# Minibinder variants against an Lrp/AsnC family transcriptional regulator

The target was an Lrp/AsnC family transcriptional regulator from Gammaproteobacteria. Its binding site combined a helix, acidic at one end and partly hydrophobic along its length, with a strand and the adjoining loops.

Target sequence: MTSDEQPVALDRLDRRILEELQLDGRLSNQALAERVGLSPSPCLRRVRALEQANVITGYRALVDARKLGYRLMALLHISMDRHTPERFANFEAKVAALPEVQECLMTTGQEVDYQLKITVEDMDDYQRLLLEHITPIKGVSGVHSNFVLRQVFGDRGAPVSQIHRLRSSGPGRRS

Starting minibinder, 73 residues: RERYQRVLADEGKMEREFARLIARLKEIVAENGGDTRRFYEDILANIQTMNVEIAAYYAYLREEALEEERRNQ

Predicted starting complex, target first:
């Protein structure tokens, strides 16, 4: 328990690196360095430090699910019969195994409840997921569904451009 | 015109899909009693409400498509 793992202190250049990589994770190190005003070696070191600190947690392609035939998105609100660690751990493990569940959030409310974001091909797939995989989970006492009529925009990443309290880049950080 | 016809086709498909899910939930409700029946009755009511709401949304989409077609004439 003594690990003193500190996040890498972020400065303005680290922020700019994060901004550029969130827009285009396929940038070569040379292109990234040019965009943020570094030579390639210090740029690479900063990127690797951000990765080692798990500030950058990974890279992945963004896929338009509708072009793959996933025509339905739904939000499921789950009520549990009991608020115990055993119930939570089991529910969370079960839904984590379902690839159609894109997000699982434990939310505030009158009790500890979950919101699931579901992506499926159609209502028949939704029915199968709901009735064969969600409602049988031990402890589920209520399911309320909202179908997404239109996704106005999707995940836009962390709001890195809004970070102005970087430890090393503020004017008052000299002392 | 193309947009309007696509809306109609999507609406028809959605109607048929809702009908199948509603029918399945009604079967489950009829097959069960007690707390299990009430659990699925609540789900059925939710789905029936969404069916109504989605029908209203498709009416909105039809009107929007017709208005767009009128503007382009």

The binder's first helix lay against the target's helix, around target residues D122 to L131, and its second helix followed the target's strand and loops from V140 to L149. All structures were computer models, and the effects on binding were predicted from them rather than measured. Each mutant was built on and compared with the reference, meaning the best design up to that point.

1. E17Q was expected to enhance affinity. The glutamate, on the binder's first helix, had rested against target M123 with its negative charge close to target D122. Glutamine hydrogen-bonded to D122 and the M123 backbone, and also touched target D124. A neutral amide of similar size probably removed the repulsion while supplying a hydrogen-bond donor. This mutant became the reference.

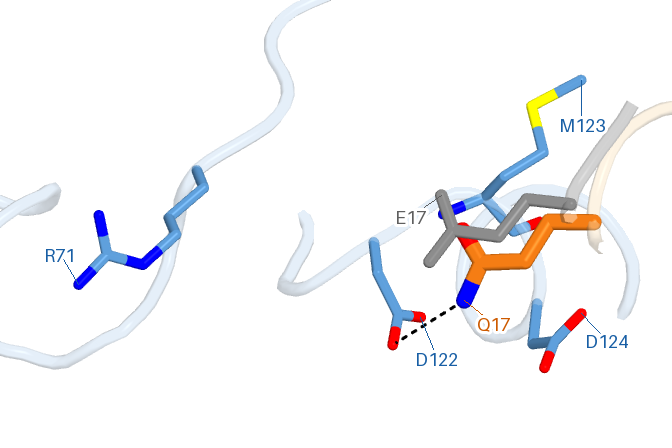
E17Q is shown with the old side chain in gray, the new one in orange, and target residues R71, D122, M123 and D124 in blue. Throughout, dashed lines are the polar contacts of just the one model drawn; the discussion ignores those that don't recur across predictions.

2. With Q17M, the modelled interaction got weaker. Methionine still lay against target D122 and M123, but the hydrogen bonds to them and the contact with target D124 were gone. Binder K13 also lost its salt bridge to D122. Filling the space was apparently not enough at this polar spot, and Q17 stayed.

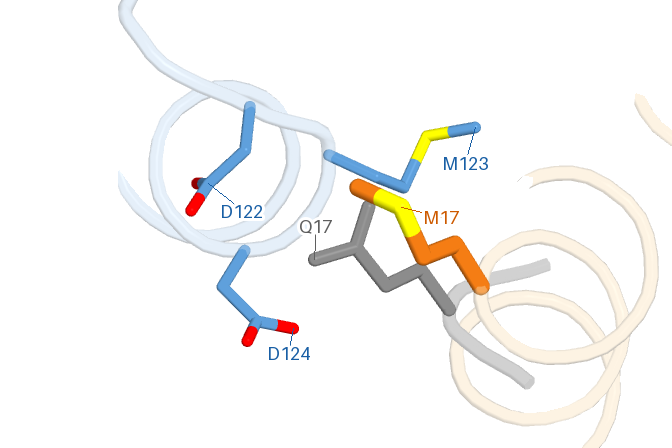
Q17M is shown beside target D122, M123 and D124.

3. L21F came out ahead in the prediction. In the reference, this first-helix leucine had contacted only target Q127, whereas phenylalanine reached target M123, Y126, Q127 and L131. The larger, flat ring probably covered the hydrophobic face of the target's helix more fully. Packing shifted elsewhere too: binder M14 met target M123, and binder I47 gained a contact with target F147 as binder F18 lost one. L21F was carried forward.

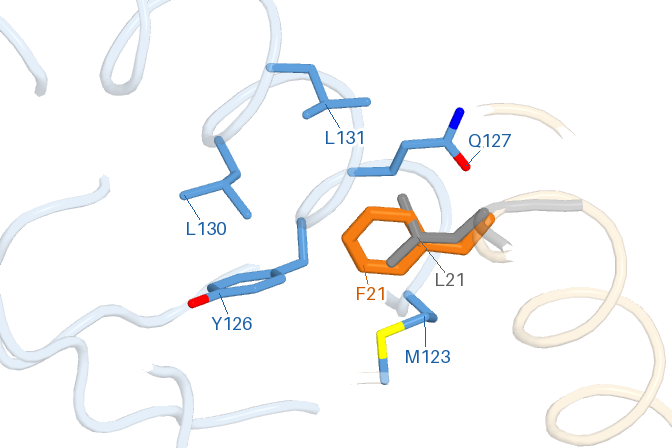
L21F is shown with target M123, Y126, Q127, L130 and L131.

4. Predicted binding was weaker for F21T+F39V. Threonine hydrogen-bonded to target Q127 but no longer reached target Y126 or L131. On the binder's second helix, F39 had spread across target T135, V140, S141 and G142, of which valine touched only S141. Both mutations replaced an aromatic ring with a small branched side chain, so lost packing was the likely cause, though their shares could not be separated. Neither was kept.

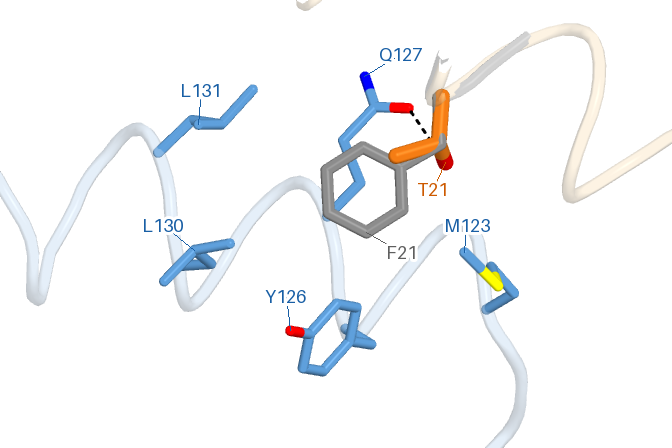
F21T is shown near target M123, Y126, Q127, L130 and L131.

5. F21W was predicted to be severely damaging. Tryptophan kept the contacts with target M123, Y126 and Q127, and exchanged target L131 for L130 and F147. One helical turn away, however, binder Q17 lost its hydrogen bonds to target D122 and the M123 backbone. The bulkier ring may have fitted only by displacing that polar anchor. The reference kept F21.

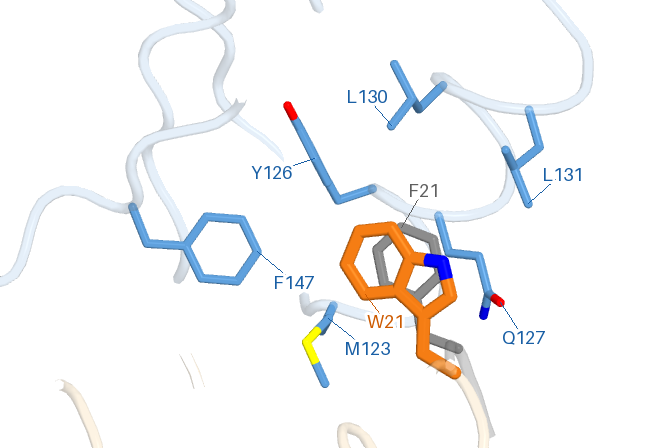
F21W is shown among target M123, Y126, Q127, L130, L131 and F147.

6. N46Q was expected to reduce affinity. Asparagine, on the second helix, had rested on target H144 and hydrogen-bonded to the backbone of target S145. Glutamine, longer by one methylene, bonded instead to H144 and the backbone of target V143, while binder D10 lost its salt bridge to target R71. The shorter amide seemed better matched to the spacing of the strand, and it was retained.

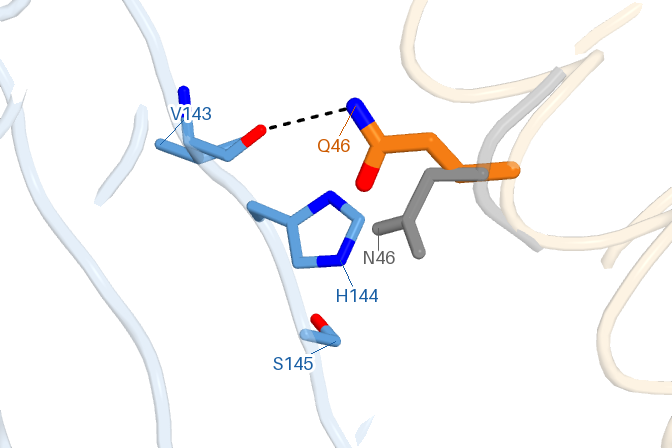
N46Q is shown alongside target V143, H144 and S145.

7. Q17R came out far behind in the prediction. Arginine formed salt bridges with target D122 and D124, but gave up glutamine's hydrogen bonds, including the one to the target M123 backbone. Binder F21 also lost contact with target Y126, as did binder I47 with target F147. Complementary charge apparently could not make up for a long side chain that fitted the site less well. Q17 again stayed.

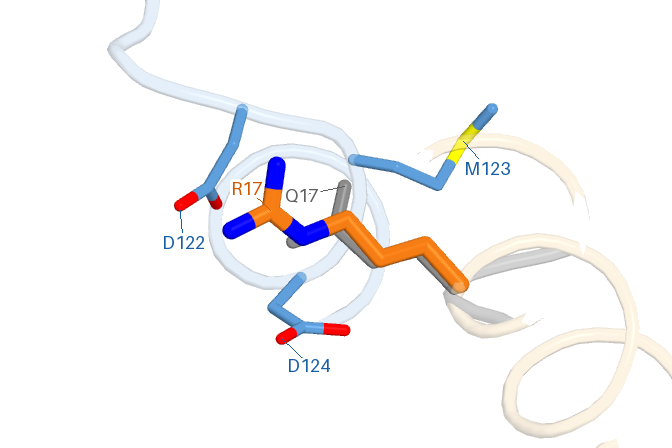
Q17R is shown with target D122, M123 and D124.

8. D10E was predicted to be tolerated, with about the same affinity. The first-helix aspartate had formed a salt bridge with target R71, which glutamate only grazed, while binder K13 gained packing against target D122. Either the bridge contributed little or the changes offset each other. The reference was left as it was.

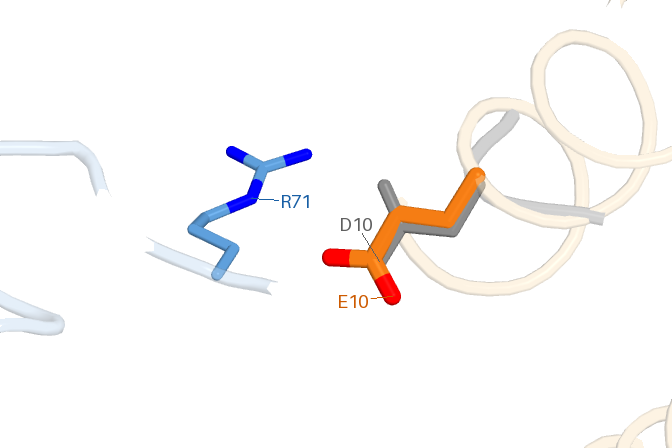
D10E is shown next to target R71.

9. For K13Y+I47Y, the modelled interaction got much weaker. On the first helix, Y13 lay against target R71 in place of lysine's salt bridge to target D122. On the second, I47 had touched only target F147, whereas Y47 also reached target M123, Y126 and S145, hydrogen-bonding to Y126 and S145. Meanwhile binder Q17 came away from D122, and binder M14 from M123. The added bulk may have disturbed the existing fit, but this mutant alone could not assign the loss to either tyrosine. Both were dropped.

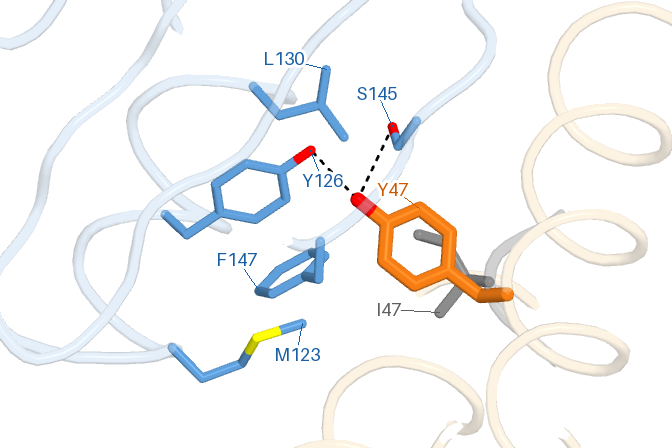
I47Y is shown among target M123, Y126, L130, S145 and F147.

10. Y57L weakened predicted binding. The tyrosine, far along the second helix, had leaned on L149 in a target loop, and leucine scarcely reached it. Binder I47 also lost its contact with target F147. The ring's reach probably mattered here more than hydrophobicity alone, and Y57 was kept.

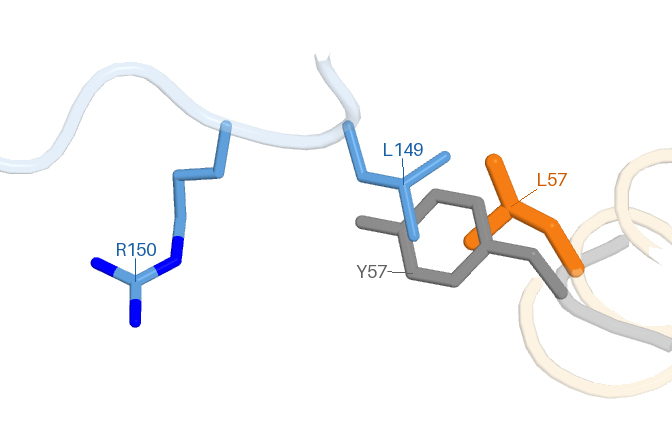
Y57L is shown beside target L149 and R150.

11. L25E was predicted to be damaging. This first-helix leucine had only brushed target L131, and glutamate made similarly faint contact with target Q127 and L131, so the direct contacts explained little. Further away, binder D10 lost its salt bridge to target R71 and binder Q17 separated from target D122. A charge beside the hydrophobic patch may have shifted the helix. The mutation was not adopted.

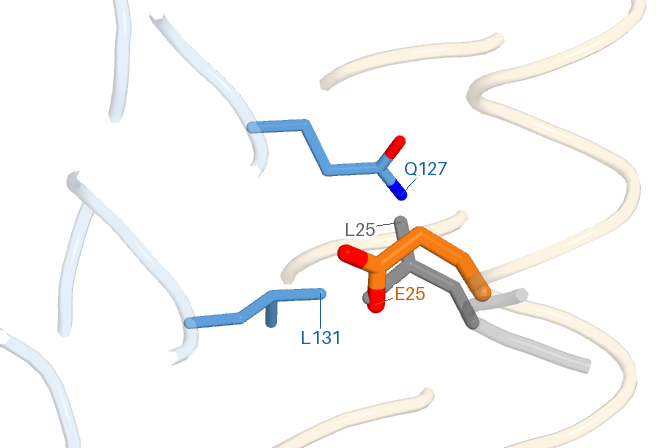
L25E is shown near target Q127 and L131.

12. With R1G+F18M, predicted binding was stronger. Binder position 1, in the terminal loop, had no lasting contact with the target as either residue. On the first helix, methionine lay against target M123 just as phenylalanine had, and binder K13 gained packing against target D122. A flexible side chain may have settled more easily at position 18, but the contacts did not clearly explain the gain, and neither mutation was tested alone. Both entered the reference.

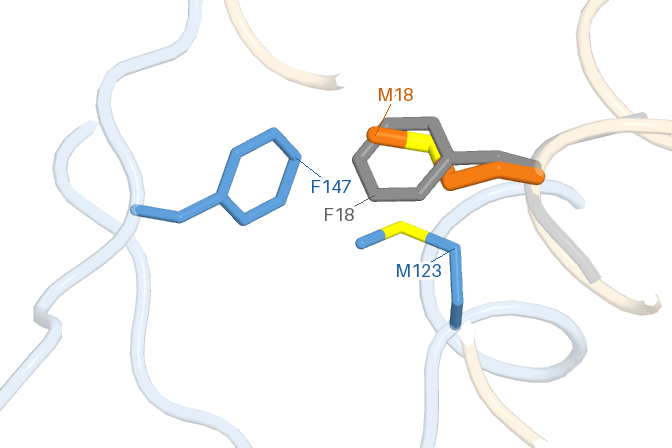
F18M is shown with target M123 and F147.

13. F21H fell behind the new reference in the prediction. Histidine kept contact with target M123 and hydrogen-bonded to target Q127, but lost target Y126 and L131. Binder L25 also drew away from L131. As with threonine earlier, a hydrogen bond to Q127 seemed a poor exchange for broad nonpolar packing. F21 remained.

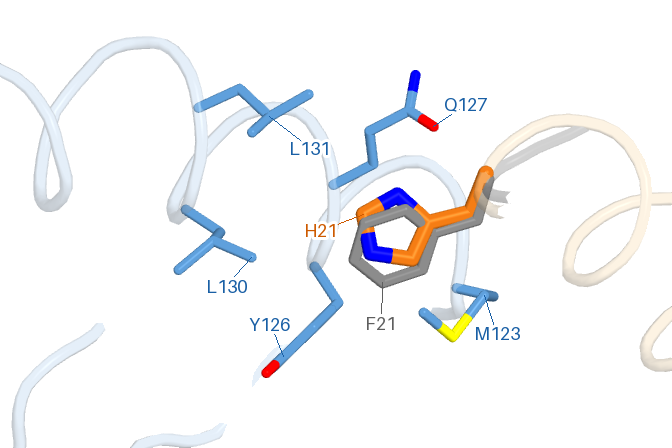
F21H is shown alongside target M123, Y126, Q127, L130 and L131.

14. K13Y on its own was expected to reduce affinity. Tyrosine replaced lysine's packing and salt bridge at target D122 with a hydrogen bond. Binder Q17 lost its previous hydrogen bonds to target D122 and D124, though it gained one to the D124 backbone, and the bridge from binder D10 to target R71 broke. Lysine probably both complemented the acidic patch and left room for Q17, which had also lost its bond to D122 in K13Y+I47Y. K13 was retained.

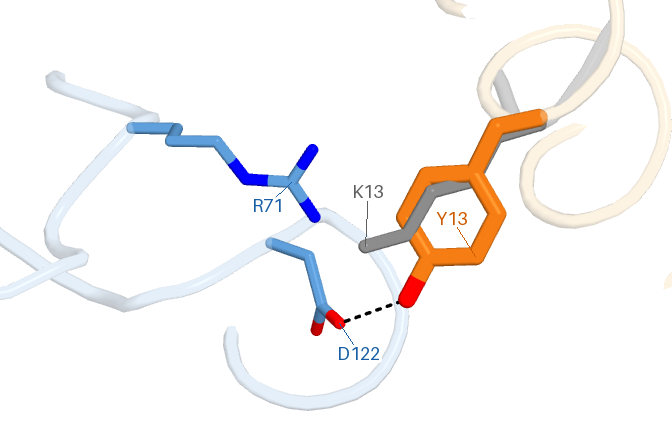
K13Y is shown with target R71 and D122.

15. R24I left predicted binding essentially unchanged. At this first-helix position, arginine and isoleucine alike only skimmed target Q127 and L131. That such different side chains fared similarly suggested a peripheral role. The reference kept R24.

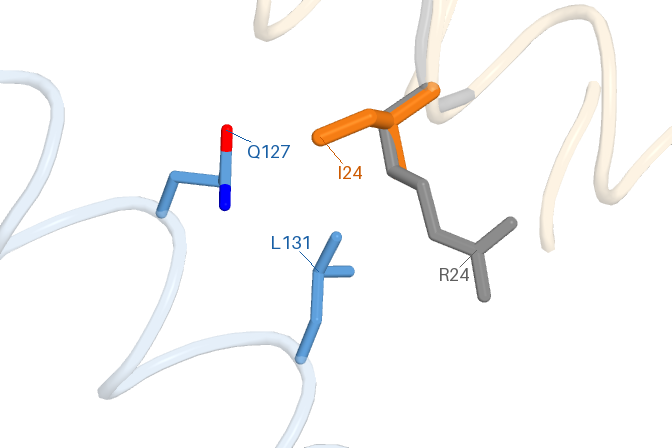
R24I is shown beside target Q127 and L131.

The best design overall was the reference established by mutant 12, carrying R1G+E17Q+F18M+L21F. It came out far ahead of the starting design in the prediction, and its interface was modelled with confidence.

Final sequence: GERYQRVLADEGKMERQMARFIARLKEIVAENGGDTRRFYEDILANIQTMNVEIAAYYAYLREEALEEERRNQ

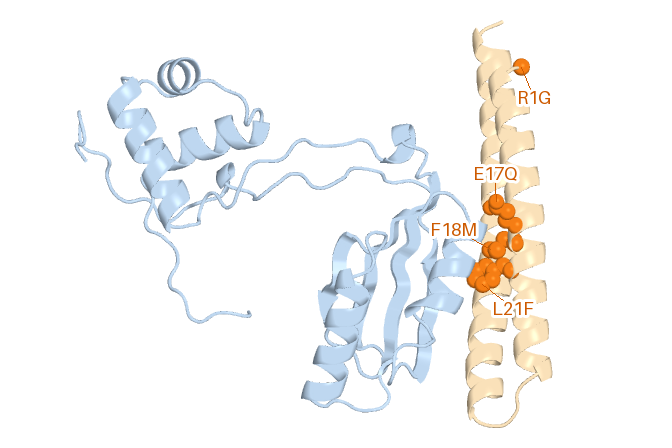
The whole final complex is shown with the target in pale blue, the binder in pale orange, and the side chains that differ from the start as orange spheres.

At the target's acidic patch around D122 and D124, the predictions favored a neutral hydrogen-bonding glutamine at binder position 17, flanked by salt bridges from binder K13 and the unvaried R20. Against the hydrophobic face formed by target M123, Y126 and L131, they favored phenylalanine at binder position 21. Binder M14 and M18 added packing on M123, although M18 was supported only in combination with R1G.

Along the target's strand and loops, the predictions favored the short amide of binder N46 at the target S145 backbone and the ring of binder Y57 on target L149. The best design also kept binder F39 over target T135 and V140 to G142, and the nonpolar binder residues I47, M50 and I54 around target F147. Binder positions 10 and 24 tolerated the substitutions tried.

The predictions argued against glutamate, methionine and especially arginine at binder position 17, and against smaller or more polar side chains and especially tryptophan at 21. They also disfavored glutamate at 25, glutamine at 46, leucine at 57, and tyrosine at 13, alone or paired with tyrosine at 47. Mutants that gained new contacts while losing the hydrogen bond from binder Q17 to target D122 were consistently predicted to bind more weakly.